Mutating an antibody against a GerMN domain protein

The target is a GerMN domain-containing protein from Actinomycetes, possibly just one domain of it. An antibody Fv sits on a site made of a helical face, a stretch of loop and strand, and the loop at the C-terminal end. All structures and binding effects here come from computation, not from experiment.

Target sequence: MVMLAGACGVRPTPILPGSAAPTVSVHEVTVYFGSADGTTLVRRTRSHTGSVDNTTAITTLIEGLTDEEKRLGLRTEVPRTSTPVLTVSNLILLPTDMLPLSKLASYQLFCTALANGAAVNGLPSGVDCP

Starting antibody: VH: QVQLQESGPGLVKPSETLSLTCTVSGFSVSDHWWHWVRQAPGKGLEWLGVILHGGKTKYNTPFTSRLTISVDTSKNQFSLKLSSVTAADTAVYYCARFRPLGRDHWGQGTLVTVSS VL: EIVLTQSPDFQSVTPKEKVTITCRASQSILDELHWYQQKPDQSPKLLIKHASELLSGIPSRFSGSGSGTDFTLTINSLEAEDAATYYCQQSYEYPLTFGQGTKLEIK

Folding the sequences together gives this model.
């Protein structure tokens, strides 16, 4: 007696897990770049789609300037890295391959973190963020 | 070019409120962090506090209960109020803008004397 | 809070001599140390930023050095116009703090 494996083998295609369109969440993140003349920091607001955590703004900053920001003459000295940025509570721990930082890079990172409710371990925090 | 100018009464009675205004020219008061610093006669510089983007403040510890810094964007000004003053609050008061990269801007300073 | 201790408090100096003023921080402040000059009845004037960066328009006889906790301002041939009080200031963290000052006079 052969079981009707063909009838028992019909499986519904799983359509539900991971197939539902996520709710589109748009968040603003603030990042800081250098001014064209190098004398100050310039505040940029970017839309971010998806989940946001304590590293989102820093990761966005590390990704660098958009084409529009390059056309405006903005600068960045924050090193690119593929090493994950870690956190402890609201404290950002920078990967060691980003060190040492220039003055501009340090201020970009600190001000970006501060604007988004975080701090950066080992960076100066007495700096004005425009 | 950015210019800062302090104004306010030069004489304040003990227990009253010291009130000063800094008028900002050549730049929007909304775009920077603005500081107050004071100097008692013959003494060193003492940082009082700063008003941040969005109106949040940070005050030096001895002043947290007495100091208020505020911004008036319509007049392009920021202000200092120090309550319950004593003779120890007699000083030259400076408003300032500290840039992360480059030159500072300071007002010329205004003497406030606390005396009966 | 970060305490900055200057040395000396006062120094009387012959023109054309070298002057050294020190500033010691109570903890490492990296290079977030700045030097100001203040003449009587004037607001402070920034001379040196980030320990060693001489601002444009400041005479080259001024120089700064140091990092961490120990910093030095040097005037390499004192001029009469350099008679003033000198302050160090840190921006490593809030509250911002100043050294107690070093008054230079001309002999």
């Amino acid at each position: 007696m052969v079981m009707l494996a063909g009838a028992c083998g019909v499986r519904p295609t799983p359509i539900l897990p991971g197939s539902a369109a996520p709710t589109v969440s748009v968040h603003e993140v603030t990042v800081y770049f250098g001014s064209a003349d190098g004398t100050t920091l310039v505040r940029r607001t970017r839309s971010h789609t998806g989940s946001v955590d304590n590293t989102t703004a820093i990761t966005t900053l590390i990704e660098g300037l958009t084409d529009e920001e390059k056309r405006l003459g903005l600068r960045t000295e924050v090193p690119r890295t593929s090493t994950p940025v870690l956190t402890v509570s609201n404290l950002i721990l920078l990967p060691t391959d980003m060190l040492p930082l220039s003055k501009l890079a340090s201020y970009q990172l600190f001000c970006t973190a501060l604007a988004n409710g975080a701090a950066v371990n080992g960076l100066p925090s007495g700096v004005d963020c425009p | 070019q950015v210019q800062l100018q302090e104004s306010g009464p030069g004489l304040v009675k003990p227990s009253e409120t010291l009130s000063l205004t800094c008028t900002v020219s050549g730049f929007s008061v909304s775009d920077h962090w603005w500081h107050w610093v004071r100097q008692a006669p013959g003494k060193g510089l003492e940082w009082l506090g700063v008003i941040l983007h969005g109106g949040k403040t940070k005050y030096n510890t001895p002043f947290t209960s007495r100091l208020t810094i505020s911004v008036d964007t319509s007049k392009n000004q920021f202000s200092l109020k120090l309550s319950s003053v004593t003779a120890a609050d007699t000083a030259v008061y400076y408003c300032a803008r500290f840039r992360p990269l480059g030159r500072d801007h300071w007002g010329q300073g205004t003497l406030v004397t606390v005396s009966s | 809070e970060i305490v900055l201790t200057q040395s000396p408090d006062f120094q009387s100096v012959t023109p054309k001599e070298k002057v050294t003023i020190t500033c010691r921080a109570s903890q490492s402040i990296l290079d977030e140390l700045h030097w100001y000059q203040q003449k009587p009845d004037q607001s402070p004037k920034l001379l040196i930023k980030h320990a060693s960066e001489l601002l444009s328009g400041i005479p080259s006889r001024f120089s700064g050095s140091g990092s961490g906790t120990d910093f030095t301002l040097t005037i390499n041939s004192l001029e009469a116009e350099d008679a003033a009080t000198y302050y160090c200031q840190q921006s490593y963290e809030y509250p911002l703090t100043f050294g107690q000052g070093t008054k230079l006079e001309i002999k």

Numbering is sequential along each chain rather than by an antibody scheme. At the start, heavy-chain CDR-H1 meets target D128 to P130, light-chain CDR-L3 follows target P124 to G126, and both chains touch target Y107. Each mutant is made from, and compared with, the best design so far, called the parent.

1. Q: How would heavy-chain L52F change the interaction with the target? A: It likely wouldn't change the predicted binding. Neither leucine nor phenylalanine makes lasting contact from this CDR-H2 position, so the ring appears to have nothing to engage. The parent stays.

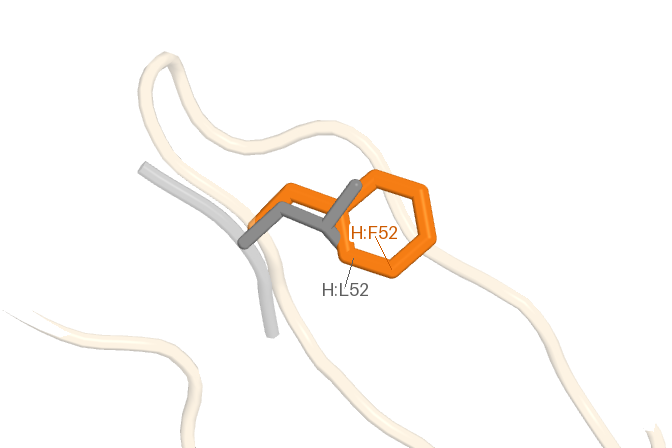
Heavy-chain L52F, with the old side chain gray and the new one orange; target residues, blue in close-ups, are too distant to appear here. Throughout, dashed lines are the polar contacts of just the one model drawn; some don't hold up in repeat predictions, and the text doesn't count them.

2. Q: Any binding penalty from heavy-chain H53R? A: None; it's a predicted bonus, and this mutant becomes the parent. In CDR-H2, histidine packs against target R43 and hydrogen-bonds to it. Arginine keeps the packing but loses the bond and brings two positive charges together, while heavy-chain L101 leaves target L104. These contacts don't explain the gain.

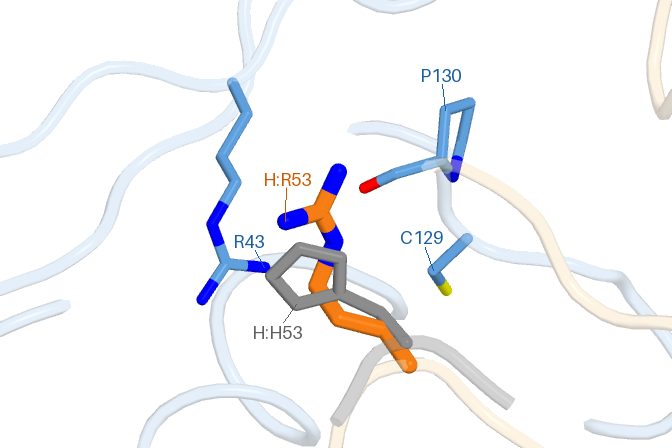
Heavy-chain H53R beside target R43, C129 and P130.

3. Q: Does heavy-chain P100W/light-chain L96T undermine what the parent does well? A: Yes, predicted binding falls sharply, and both mutations are dropped. In CDR-H3, tryptophan keeps proline's contacts with target Y107 and V127 and adds a hydrogen bond to the target G126 backbone. But threonine loses leucine's contact with that glycine, and light-chain L30 and E32 stop packing against target P124 and Y107, respectively. The bulky ring may displace the light chain, though neither mutation is tested alone.

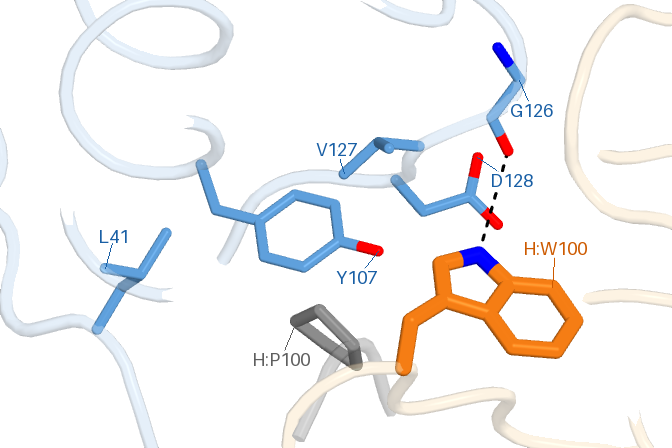
Heavy-chain P100W among target L41, Y107, G126 and V127.

4. Q: How would light-chain E93T alter the interaction? A: Modelled binding stays about level, so the parent stands. Both glutamate and threonine only graze target S125 and G126, which suggests that the charge at this CDR-L3 position matters little.

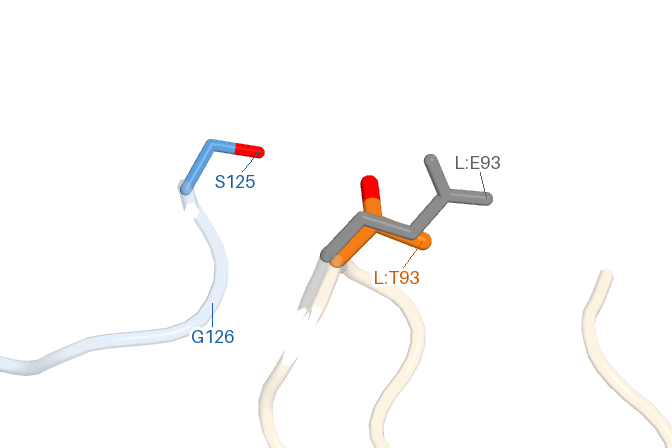
Light-chain E93T near target S125 and G126.

5. Q: Does light-chain Y94D carry a binding penalty? A: Yes, a large predicted one, and it is discarded. The CDR-L3 tyrosine lies against target S125 and G126 and hydrogen-bonds to target D128, whereas aspartate hardly reaches the glycine. Light-chain L30 and L96 also lose their packing on this loop. Placing a negative charge near target D128 plausibly adds repulsion to the lost contacts.

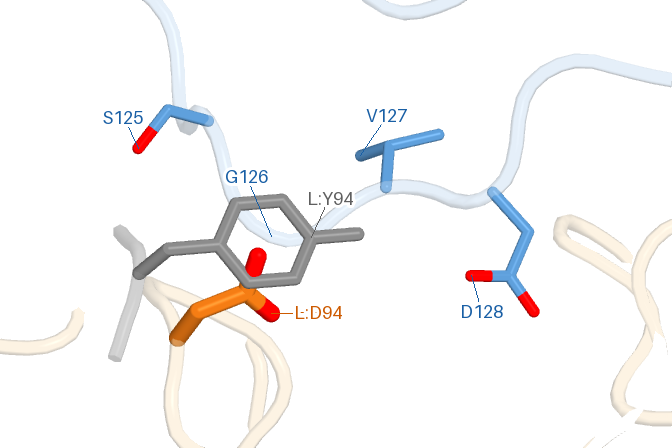
Light-chain Y94D along target S125 to D128.

6. Q: Does light-chain D31Q/E93H undercut the parent? A: No, it is predicted to keep pace, and the parent is retained. In CDR-L1, position 31 trades a salt bridge with target K103 for a hydrogen bond. That lysine also swaps light-chain E32 for light-chain E53 as a salt-bridge partner, so its charge seems to stay satisfied. Histidine at 93, like glutamate, only brushes the target.

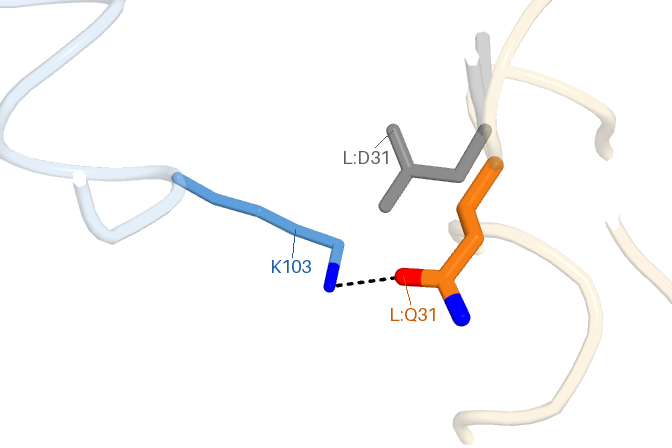
Light-chain D31Q beside target K103.

7. Q: What would heavy-chain H35Y do to the interaction? A: It would weaken it greatly in the model, so histidine stays. This CDR-H1 histidine packs against target D128 and hydrogen-bonds to it, while tyrosine finds no stable contact. Hydrogen bonds from heavy-chain W33 to target C129 and from light-chain Y94 to target D128 vanish too. The larger ring probably doesn't fit.

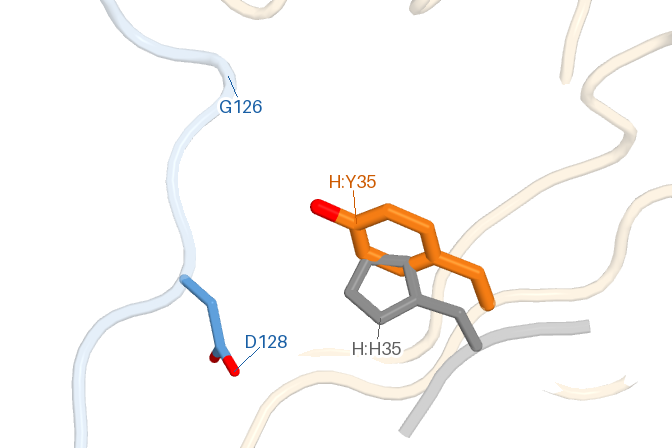
Heavy-chain H35Y with target G126 and D128.

8. Q: Any cost to binding from heavy-chain W33R/L101G? A: Yes, a severe predicted cost, and the pair is rejected. In the parent, the CDR-H1 tryptophan covers target L114, D128 and C129, and the CDR-H3 leucine rests on target T39 and Y107. The mutant cannot be placed reliably, so its contacts are unknown. Losing so much hydrophobic surface is a likely cause, but the blame can't be divided.

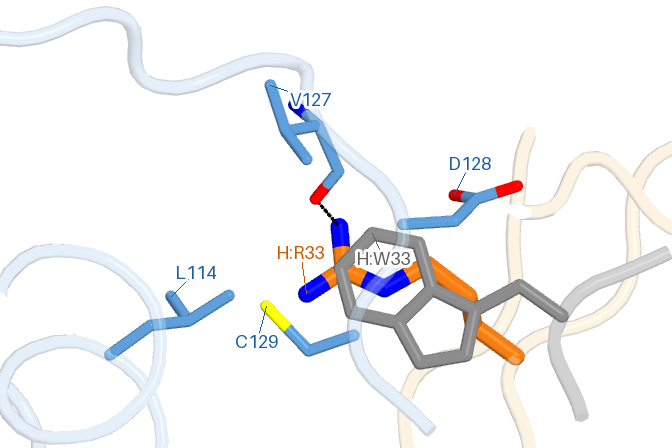
Heavy-chain W33R with target L114, V127, D128 and C129.

9. Q: Does heavy-chain R53Q undermine the parent's hold? A: Yes, computed binding is weaker, so arginine remains. Glutamine still packs against target R43 and replaces the like-charge pairing with a hydrogen bond, which looks favorable on paper. Light-chain L30 does lose contact with target P124, but the local chemistry doesn't account for the decline.

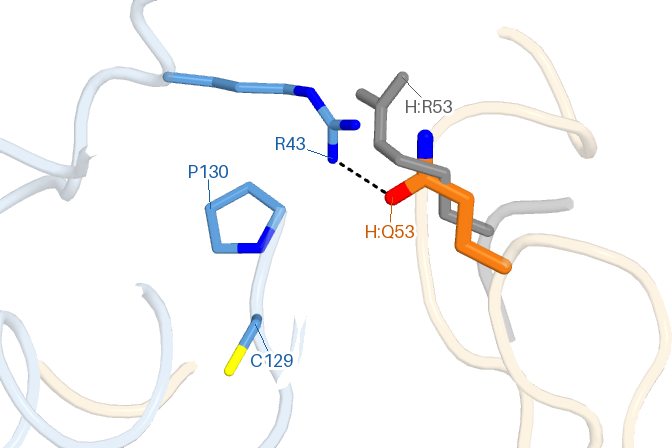
Heavy-chain R53Q beside target R43, C129 and P130.

10. Q: How would heavy-chain P100L/G102R change the interaction? A: It is predicted to weaken it, and neither mutation is kept. Leucine adds target L41 and D128 to proline's contacts. Where glycine only skims target T39, arginine hydrogen-bonds to it, packs against target T39 and T40, and forms a salt bridge with target D37. The extra contacts may come at the expense of a CDR-H3 shape that proline or glycine supports.

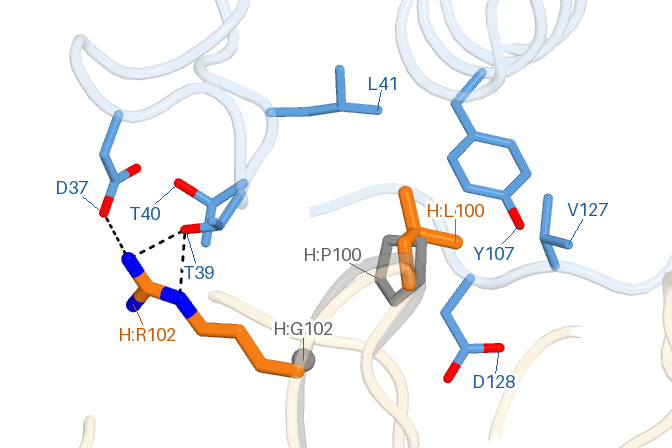
Heavy-chain P100L/G102R with target D37, T39, T40, L41, Y107 and D128.

11. Q: Any binding penalty from heavy-chain L52M? A: None; the model gives it a bonus, making this the new parent. Like leucine, methionine has no persistent contact with the target, so the interface offers no direct explanation. Its flexible side chain might help neighboring residues settle.

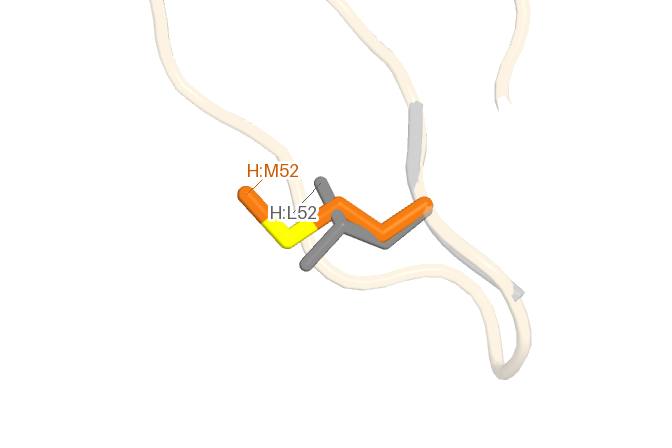
Heavy-chain L52M, with no target residue near enough to show.

12. Q: Does light-chain L96V erode what the parent does well? A: No, its predicted binding keeps pace, though leucine is retained. The shorter valine gives up this CDR-L3 position's packing against target G126, so that contact appears dispensable on its own.

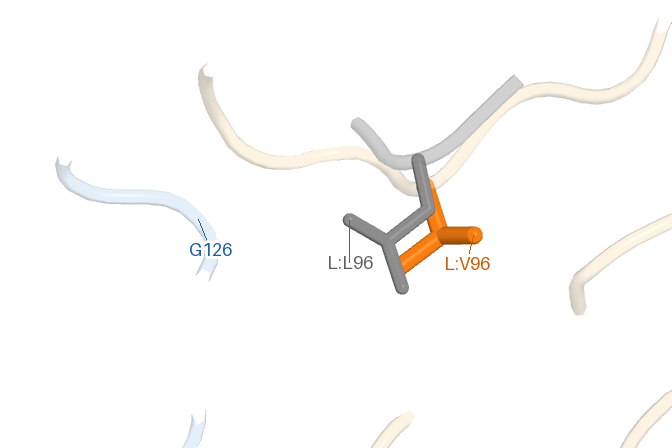
Light-chain L96V near target G126.

13. Q: How would light-chain Y92F affect the interaction? A: Little change is expected, and the parent carries on. Both rings lie against target P124, and both residues hydrogen-bond through their backbones to those of target S125 and G126. None of this calls for tyrosine's hydroxyl, which probably explains the tolerance.

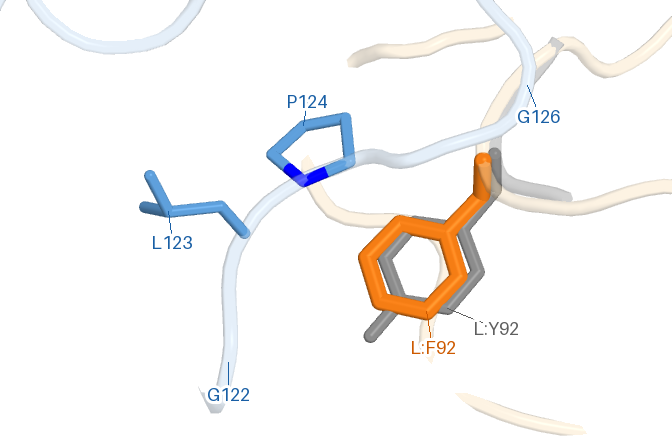
Light-chain Y92F with target G122, L123, P124 and G126.

14. Q: Is there a penalty for heavy-chain W33V/R53F? A: Yes, predicted binding drops, and the pair is set aside. Valine still touches target D128 and C129, but lacks tryptophan's reach to target L114 and its hydrogen bond to the target C129 backbone. Phenylalanine packs against target R43 and P130, and CDR-H3 gains contacts at target T39 and T40. Losing either the tryptophan or the arginine could outweigh those additions.

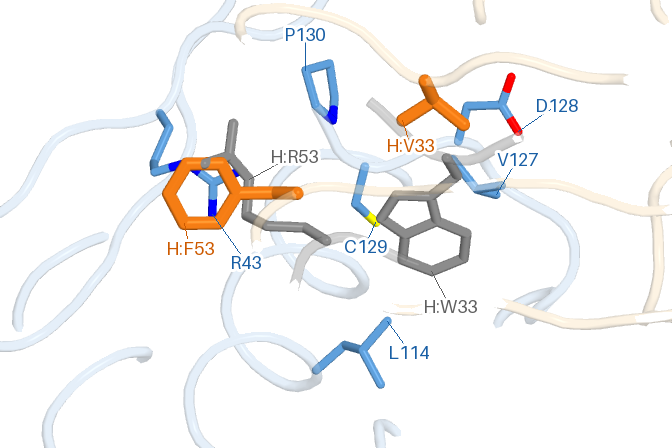
Heavy-chain W33V/R53F with target R43, L114 and V127 to P130.

15. Q: Does heavy-chain R99N/light-chain Y94S undermine the parent's strengths? A: No, it is predicted to build on them and becomes the parent. In CDR-H3, asparagine replaces arginine's hydrogen bond to target T40 with one to the target T39 backbone, and heavy-chain L101 gains packing against target T40 and L41. Serine gives up tyrosine's packing and its bond to target D128, as aspartate does, but brings no negative charge. A better-seated CDR-H3 may compensate, although neither mutation can be credited alone.

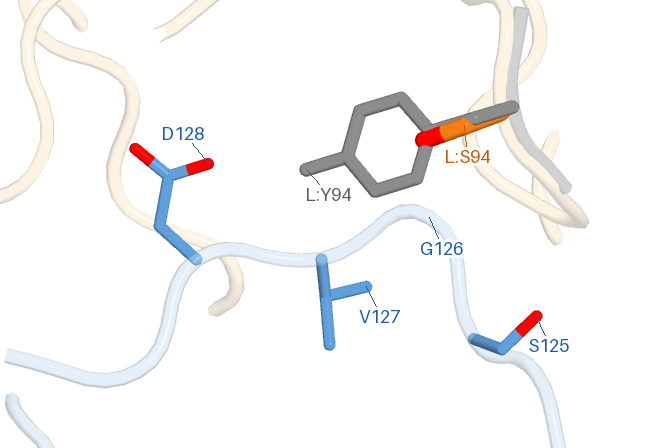
Light-chain Y94S along target S125 to D128.

16. Q: How would heavy-chain D31E/P100R change the interaction? A: It likely wouldn't, by prediction, so the parent stays. In CDR-H1, either acid at position 31 only skims target P130. Arginine at 100 keeps proline's contact with target Y107 but loses target V127, suggesting that proline is not indispensable in this setting.

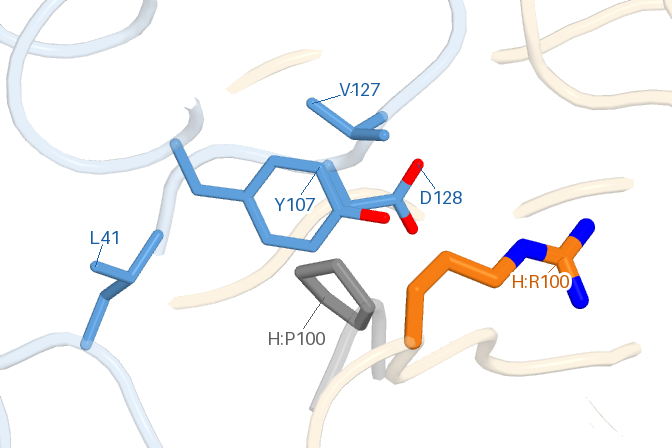
Heavy-chain P100R among target L41, Y107, V127 and D128.

The top-ranked variant is mutant 15, carrying heavy-chain L52M/H53R/R99N and light-chain Y94S. Its predicted binding is far better than the starting antibody's, and its interface is modelled with confidence.

Final antibody: VH: QVQLQESGPGLVKPSETLSLTCTVSGFSVSDHWWHWVRQAPGKGLEWLGVIMRGGKTKYNTPFTSRLTISVDTSKNQFSLKLSSVTAADTAVYYCARFNPLGRDHWGQGTLVTVSS VL: EIVLTQSPDFQSVTPKEKVTITCRASQSILDELHWYQQKPDQSPKLLIKHASELLSGIPSRFSGSGSGTDFTLTINSLEAEDAATYYCQQSYESPLTFGQGTKLEIK

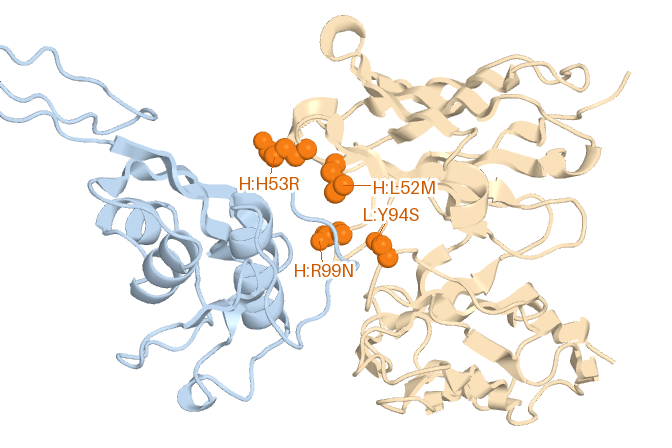
The final complex, with the target pale blue, the antibody pale orange and side chains that differ from the start as orange spheres.

So what does this target want? At its C-terminal loop, the predictions favor a broad aromatic at heavy-chain W33 and a compact hydrogen-bonding ring at heavy-chain H35, both against target D128. Light-chain S91 and Y92 hold the same loop through their backbones, with either tyrosine or phenylalanine serving at 92. On the helix, target Y107 takes nonpolar packing from heavy-chain P100 and L101 and hydrogen bonds from light-chain E32 and H50, while target K103 pairs with light-chain acids. The predictions also favor heavy-chain M52 and R53, for unclear reasons, and heavy-chain N99 together with light-chain S94.

They disfavor tyrosine at heavy-chain 35, glutamine at heavy-chain 53 and aspartate at light-chain 94, as well as the pairs that remove heavy-chain W33 or put tryptophan or leucine at heavy-chain 100. Extra contacts alone are a poor guide to predicted binding at this site.